# Reading a minibinder's interface with a 2'-5' RNA ligase family protein

The target was a 2'-5' RNA ligase family protein from Aminobacter, or possibly one domain of it. Its site spanned several strands and the surrounding loops, including one loop rich in arginine and another with aromatic and polar side chains.

Target sequence: MFRLHPAQSAQMATVADHTRRSHGLSGKPRDAGQLHVSLVGLHNGGEIDRTTVHDASAAAATVRVPAFELAFDRIASFHNRESKPLVLLCGKGADKVVELERRIIDALNRAGLRLRRRAGFVPHCTVLYADRLVPETPLDRPIVVPITEFHLLHRSASGRRRSFGHWPLLG

Starting minibinder, 74 residues: MYVELEVPRDGRVRRYRLDVDDLDEAADAALRLSDDDEGMRILVLDDDGRVVKRYRVVRNTDPGIPLPYIPERE

Backbone model:
Amino acid sequence: MFRLHPAQSAQMATVADHTRRSHGLSGKPRDAGQLHVSLVGLHNGGEIDRTTVHDASAAAATVRVPAFELAFDRIASFHNRESKPLVLLCGKGADKVVELERRIIDALNRAGLRLRRRAGFVPHCTVLYADRLVPETPLDRPIVVPITEFHLLHRSASGRRRSFGHWPLLG
Amino acid sequence: MYVELEVPRDGRVRRYRLDVDDLDEAADAALRLSDDDEGMRILVLDDDGRVVKRYRVVRNTDPGIPLPYIPERE
Repeated sequence: MFRLHPAQSAQMATVADHTRRSHGLSGKPRDAGQLHVSLVGLHNGGEIDRTTVHDASAAAATVRVPAFELAFDRIASFHNRESKPLVLLCGKGADKVVELERRIIDALNRAGLRLRRRAGFVPHCTVLYADRLVPETPLDRPIVVPITEFHLLHRSASGRRRSFGHWPLLG
Repeated sequence: MYVELEVPRDGRVRRYRLDVDDLDEAADAALRLSDDDEGMRILVLDDDGRVVKRYRVVRNTDPGIPLPYIPERE
């Protein structure tokens, strides 16, 4: 995952709140500190597997990808039958996120984790869980995020996301 | 409440506990772990361990949805 600087998180929260009010959405905006872009998480059935964490950390350290900028340029609903997440979508830099995700998965699989590569990965930041659809709308000004590192997370049995490491991109 | 995955893996259905606030993230996790494109499920459980909602992870056929797989309530 990518961590967001407080300034970008505040901009995203502002856009989310404006969209919520404009469409009369009932959901509570996510806290700015919870905003993130998901890449890859590790899952161990609620049990900690130290070998898996060690191997994933060693694999992540082999990833060599240049730092880049990511621009969120529109807001939209994802929709399925049960929920309608309001998301910020990426324009410039989205292809670099997809490439980085590919390289992380390839490195993890060389270490034996056996993760399937996903076609159609869509980089996004979820800002609100809503009960109504919002049409895809360009932002007045893109929110530009410098991407200089990535994190790997695992989920504990208590359900908390915990970072077990972060790795710089090439400068 | 919490989420569990049921995924085909290593010739059996394996269970994984998640703390997710996004069913689309849960579906993505199931797809990454599964050996098969079918048989993936998402279970929402209460704090007593009772299943309160059940979803299948299915291939998306709606061109208006930009996700390749989606949760569908059983």

The structures and binding effects described here, however plausible, were predicted and not measured. Each variant was made from the best design so far, called the baseline, and compared with it.

## The binder helix and its neighbors

Leu31Gly/Asp36Glu reduced predicted binding. Binder Leu31 had rested against target Arg118, and Asp36 had made a backbone hydrogen bond to target Arg116. The variant could not be placed reliably on the target. Glycine may have loosened the helix, but neither substitution was tested alone.

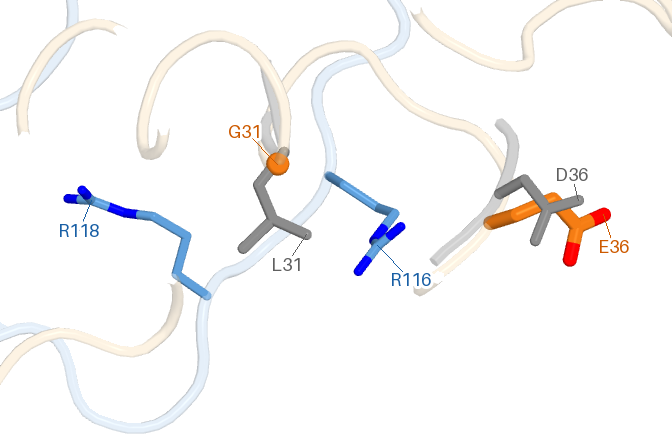
Leu31Gly/Asp36Glu near target Arg116 and Arg118, with old side chains in gray, new ones in orange and target residues in blue. Only one of the repeated predictions is pictured each time, with dashes for its possible hydrogen bonds; a bond that most other predictions lack is treated as absent in the text.

Asp28Glu/Leu31Asp left predicted binding essentially unchanged and was not kept. Binder Glu28 preserved a salt bridge to target Arg118, while Asp31 traded leucine's packing for a salt bridge to target Arg116. The binder also shifted and lost packing on target Phe78, His79 and Asn80, perhaps cancelling any gain.

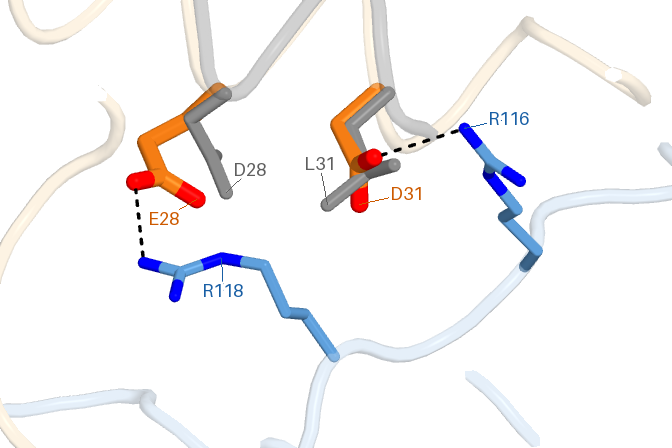
Asp28Glu/Leu31Asp beside target Arg116 and Arg118.

Tyr16Phe/Asp24Phe greatly improved predicted binding and became the baseline. Either ring at binder position 16 lay against target His43. At position 24, aspartate had only grazed the target, whereas phenylalanine settled against its Phe78, His79, Asn80 and Pro85. An aromatic ring plausibly suited this ring-rich patch better than a carboxylate, although the two substitutions were not separated.

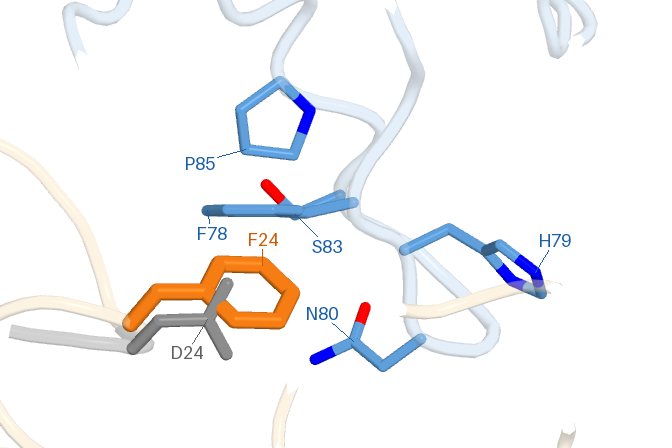
Asp24Phe among target Phe78, His79, Asn80, Ser83 and Pro85.

## The binder's tail and helix position 32

Leu67Tyr was expected to hurt binding badly. Binder Leu67 had touched target Phe78 and Val122. Tyrosine kept the Phe78 contact but exchanged Val122 for packing and a hydrogen bond with target His124, while binder Pro71 lost its backbone hydrogen bond to target Asn80. The larger ring may have displaced the tail.

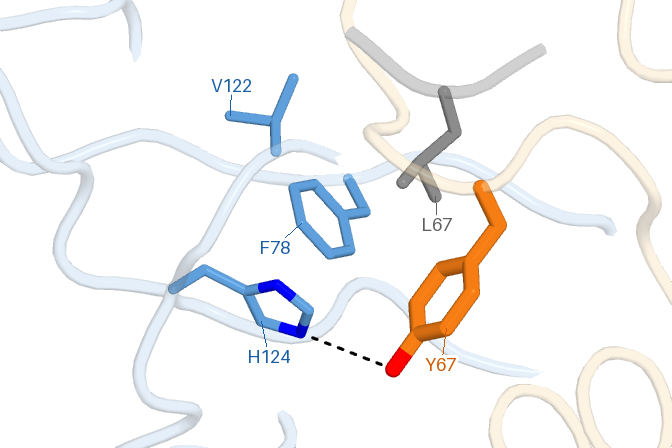
Leu67Tyr with target Phe78, Val122 and His124.

Arg32Tyr improved predicted binding and was carried forward. The binder's arginine had formed a salt bridge with target Glu101 but sat near the like charge of target Arg118. Tyrosine hydrogen-bonded to Glu101, retained the bonds to the target backbone at Leu39 and Arg116, and added packing against target Val40 and Ile105. It probably relieved repulsion while covering nonpolar surface.

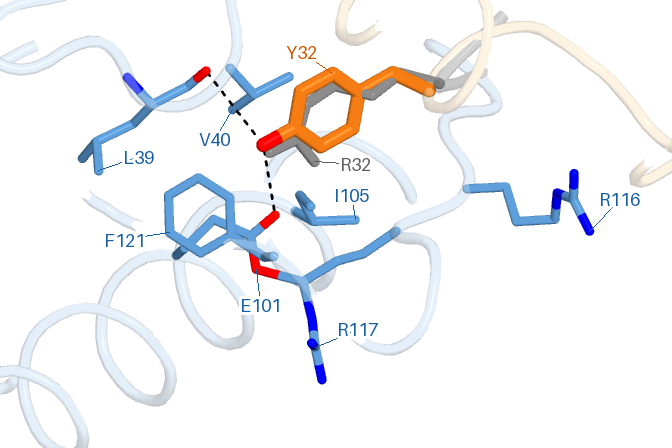
Arg32Tyr with target residues including Leu39, Val40, Glu101 and Ile105.

With Gly64Arg/Pro71Tyr, predicted binding improved greatly, giving a new baseline. Binder position 64 only brushed the target before and after. Tyr71 kept proline's backbone hydrogen bond to target Asn80 and added packing and a side-chain hydrogen bond there. Elsewhere, binder Asp19 gained salt bridges to target Arg155 and Arg161. The contacts suggested a role for Tyr71, but the pair did not isolate it.

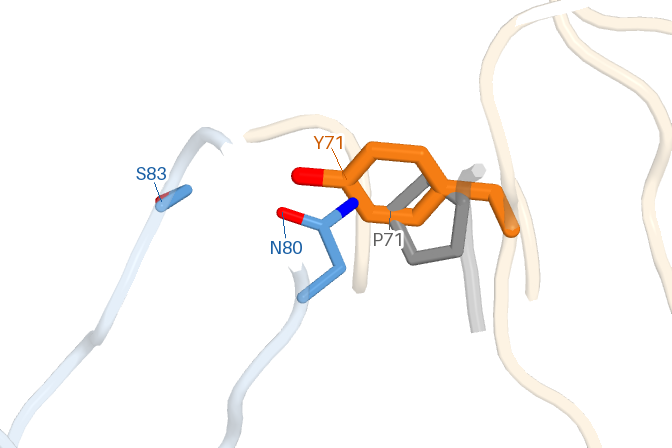
Pro71Tyr beside target Asn80 and Ser83.

## Charged contacts and the target's Phe78 loop

Asp28Gln/Lys53Tyr sharply reduced predicted binding. In this baseline, binder Asp28 formed a salt bridge with target Arg117, despite lying near target Glu101. Glutamine merely skimmed target Phe121, and binder Tyr53 found no stable partner where lysine had grazed target Glu82. The lost charge pair was one plausible cause.

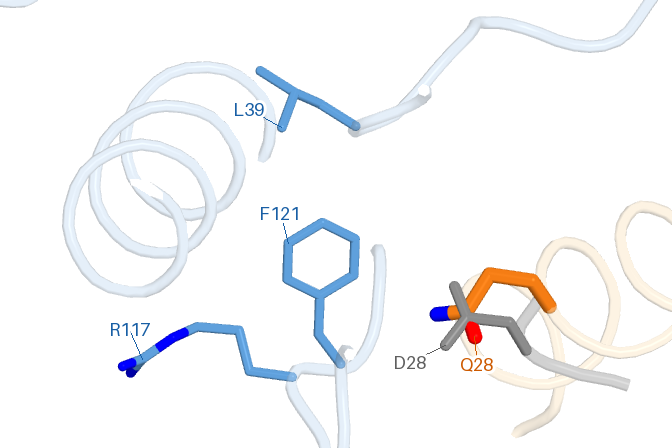
Asp28Gln with target Leu39, Arg117 and Phe121.

Asp28Val/Leu67Gln was expected to hurt binding severely, and no dependable bound arrangement emerged. Valine could not replace the salt bridge to target Arg117, and glutamine put a polar amide where leucine had met target Phe78 and Val122. Either could have been responsible.

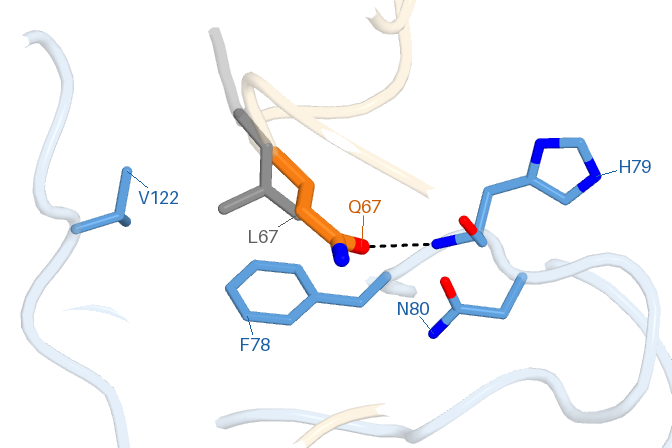
Leu67Gln near target Phe78, His79, Asn80 and Val122.

Predicted binding fell steeply with Arg9Glu/Glu25His. Binder Arg9 had leaned on target Arg114 and hydrogen-bonded to its backbone despite their like charges, while Glu25 had hydrogen-bonded to target Ser38. Reversing the charge near Arg114 might look attractive, but the modelled complex was too uncertain to explain the loss.

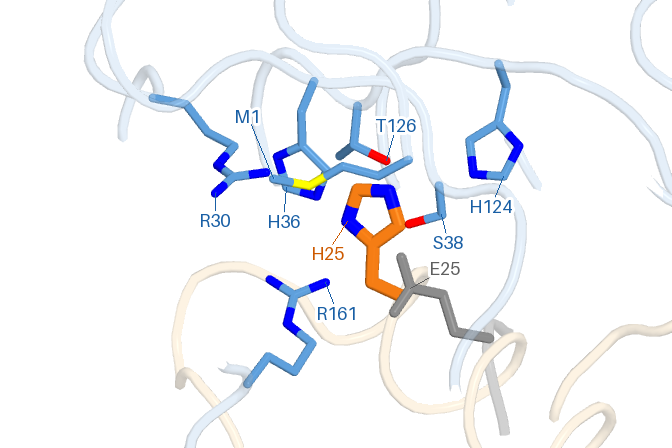
Glu25His with target residues including Arg30, His36, Ser38 and Arg161.

Phe24Ile/Asp37Pro greatly reduced predicted binding and left the binder's placement unresolved. Binder Phe24 had covered target Phe78, His79, Ser83 and Pro85, and Asp37 had paired with target Arg118. Isoleucine lacks a flat aromatic face, while proline removes the charge and restricts the backbone, so both may have contributed.

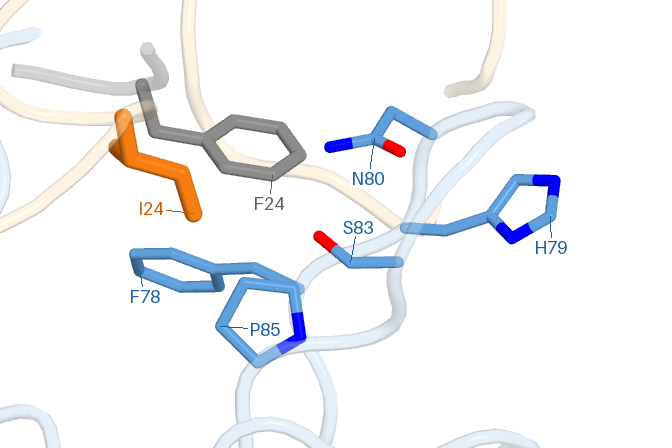
Phe24Ile among target Phe78, His79, Asn80, Ser83 and Pro85.

Lys53Glu/Tyr71Pro was expected to hurt binding. Binder Glu53 made no lasting target contact, and restoring Pro71 left only the backbone hydrogen bond to target Asn80. This fitted a useful role for the tyrosine, though the new negative charge at position 53 may also have mattered.

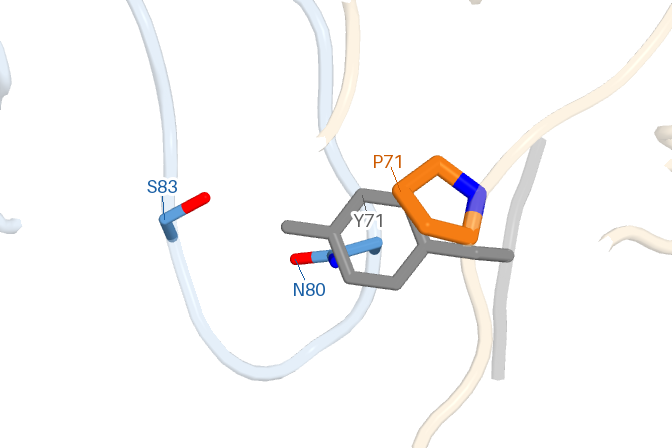
Tyr71Pro beside target Asn80 and Ser83.

## The surface around target Val40

Reverting a single residue, Tyr32Arg, strongly reduced predicted binding. In this baseline, binder Tyr32 nestled against target Val40, His43 and Arg117, hydrogen-bonding to His43 and the Gly41 backbone. Arginine lost those contacts and regained both the salt bridge to target Glu101 and the proximity to Arg118. The salt bridge apparently could not compensate.

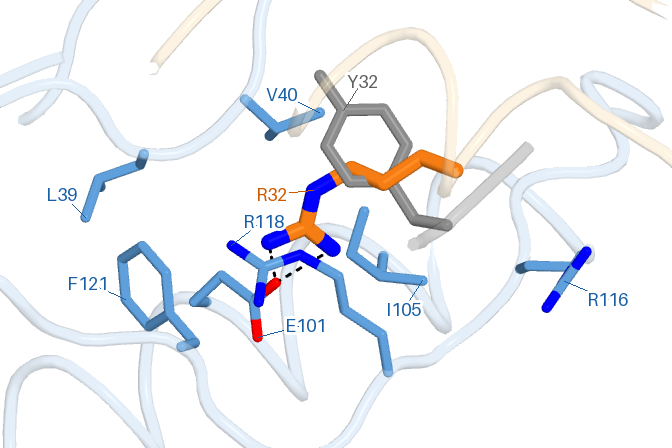
Tyr32Arg with target residues including Val40, Glu101, Arg116 and Arg118.

For Tyr32Asn/Pro66Val, predicted binding was much reduced. Binder Asn32 held the backbone of target Arg116 and touched Arg118, but seemed too short to reach Val40 and His43. Meanwhile, binder Val66 met target Val122 in place of proline's partners, Phe78 and Leu89, so the loss could have arisen at either site.

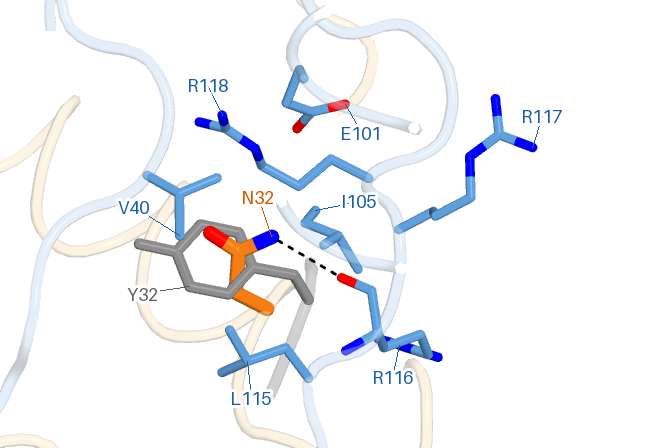
Tyr32Asn with target residues including Val40, Arg116, Arg117 and Arg118.

Tyr32Phe/Leu67Val was expected to hurt binding greatly, and it yielded no trustworthy model of the complex. Phenylalanine lacked the hydroxyl available for bonding to target Gly41 and His43, and valine shortened the side chain facing target Phe78 and Val122. Both substitutions were chemically conservative, but their separate costs remained unknown.

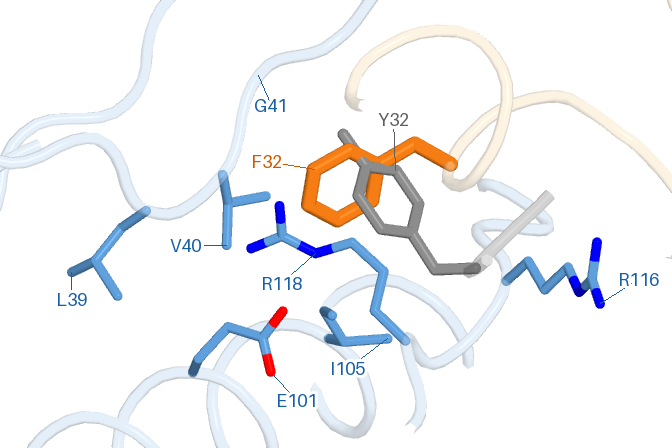
Tyr32Phe with target residues including Leu39, Val40, Gly41 and Glu101.

## Around target His79 and Ala119

Ile65Thr reduced predicted binding. Binder Ile65 had rested on target His79, whereas threonine hydrogen-bonded to that residue's backbone and touched Phe78. Farther away, binder Asp19 and Asp21 lost hydrogen bonds to target Arg155 and His36, respectively. The new polar contact may have been worth less than the packing it replaced.

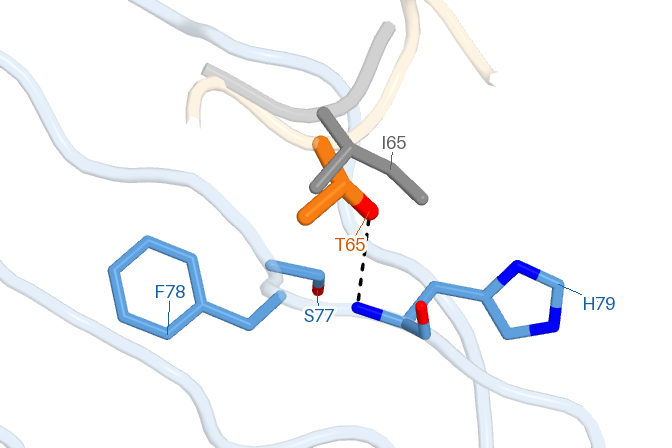
Ile65Thr beside target Ser77, Phe78 and His79.

Asp28Asn/Pro68Asn brought a large reduction in predicted binding, with no reliable placement on the target. Binder Asp28 had paired with target Arg117, and Pro68 had lain against target Ala119. Neutralizing the acid, making the tail more flexible, or both could have accounted for it.

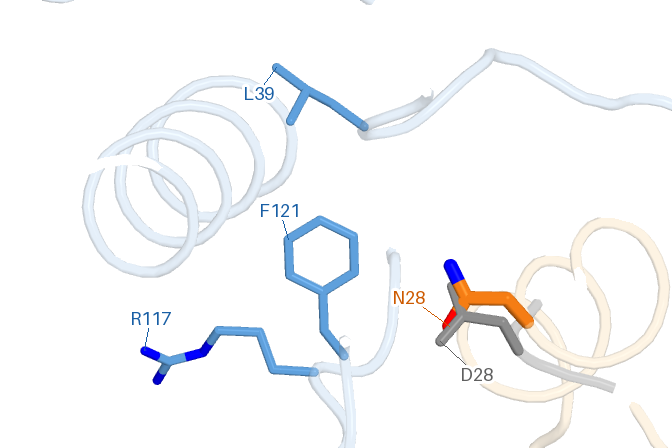
Asp28Asn with target Leu39, Arg117 and Phe121.

## The whole interface

The best design carried Tyr16Phe/Asp24Phe/Arg32Tyr/Gly64Arg/Pro71Tyr, and its predicted binding was far better than that of the start. Its interface was modelled with confidence.

Final sequence: MYVELEVPRDGRVRRFRLDVDDLFEAADAALYLSDDDEGMRILVLDDDGRVVKRYRVVRNTDPRIPLPYIYERE

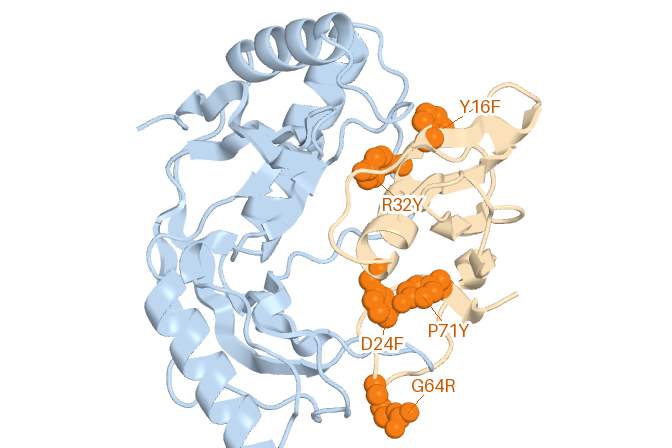
The final complex, with the target in pale blue, the binder in pale orange and side chains that differ from the start as orange spheres.

The predictions favored aromatic binder side chains at three sites: tyrosine at 32 against target Val40 and His43, phenylalanine at 24 on the Phe78 patch, and tyrosine at 71 beside Asn80. Evidence was firmest at 32, where tyrosine beat arginine in single substitutions in both directions. Support at 24 and 71 came from paired changes. In the binder's tail, the predictions preferred the aliphatic Ile65 and Leu67.

Around these sites, the favored design met target arginines with aspartates at binder positions 10, 19, 21, 28, 35 and 37. Position 28 appeared to prefer an acid: the glutamate variant held level, while every variant with a neutral residue there fared far worse, though each carried a second substitution.

The predictions argued against arginine at 32, threonine at 65 and tyrosine at 67, and more tentatively against disturbing Arg9, Glu25, Pro66 or Pro68. On this target, they generally did not reward a new hydrogen bond or salt bridge that came at the expense of existing packing.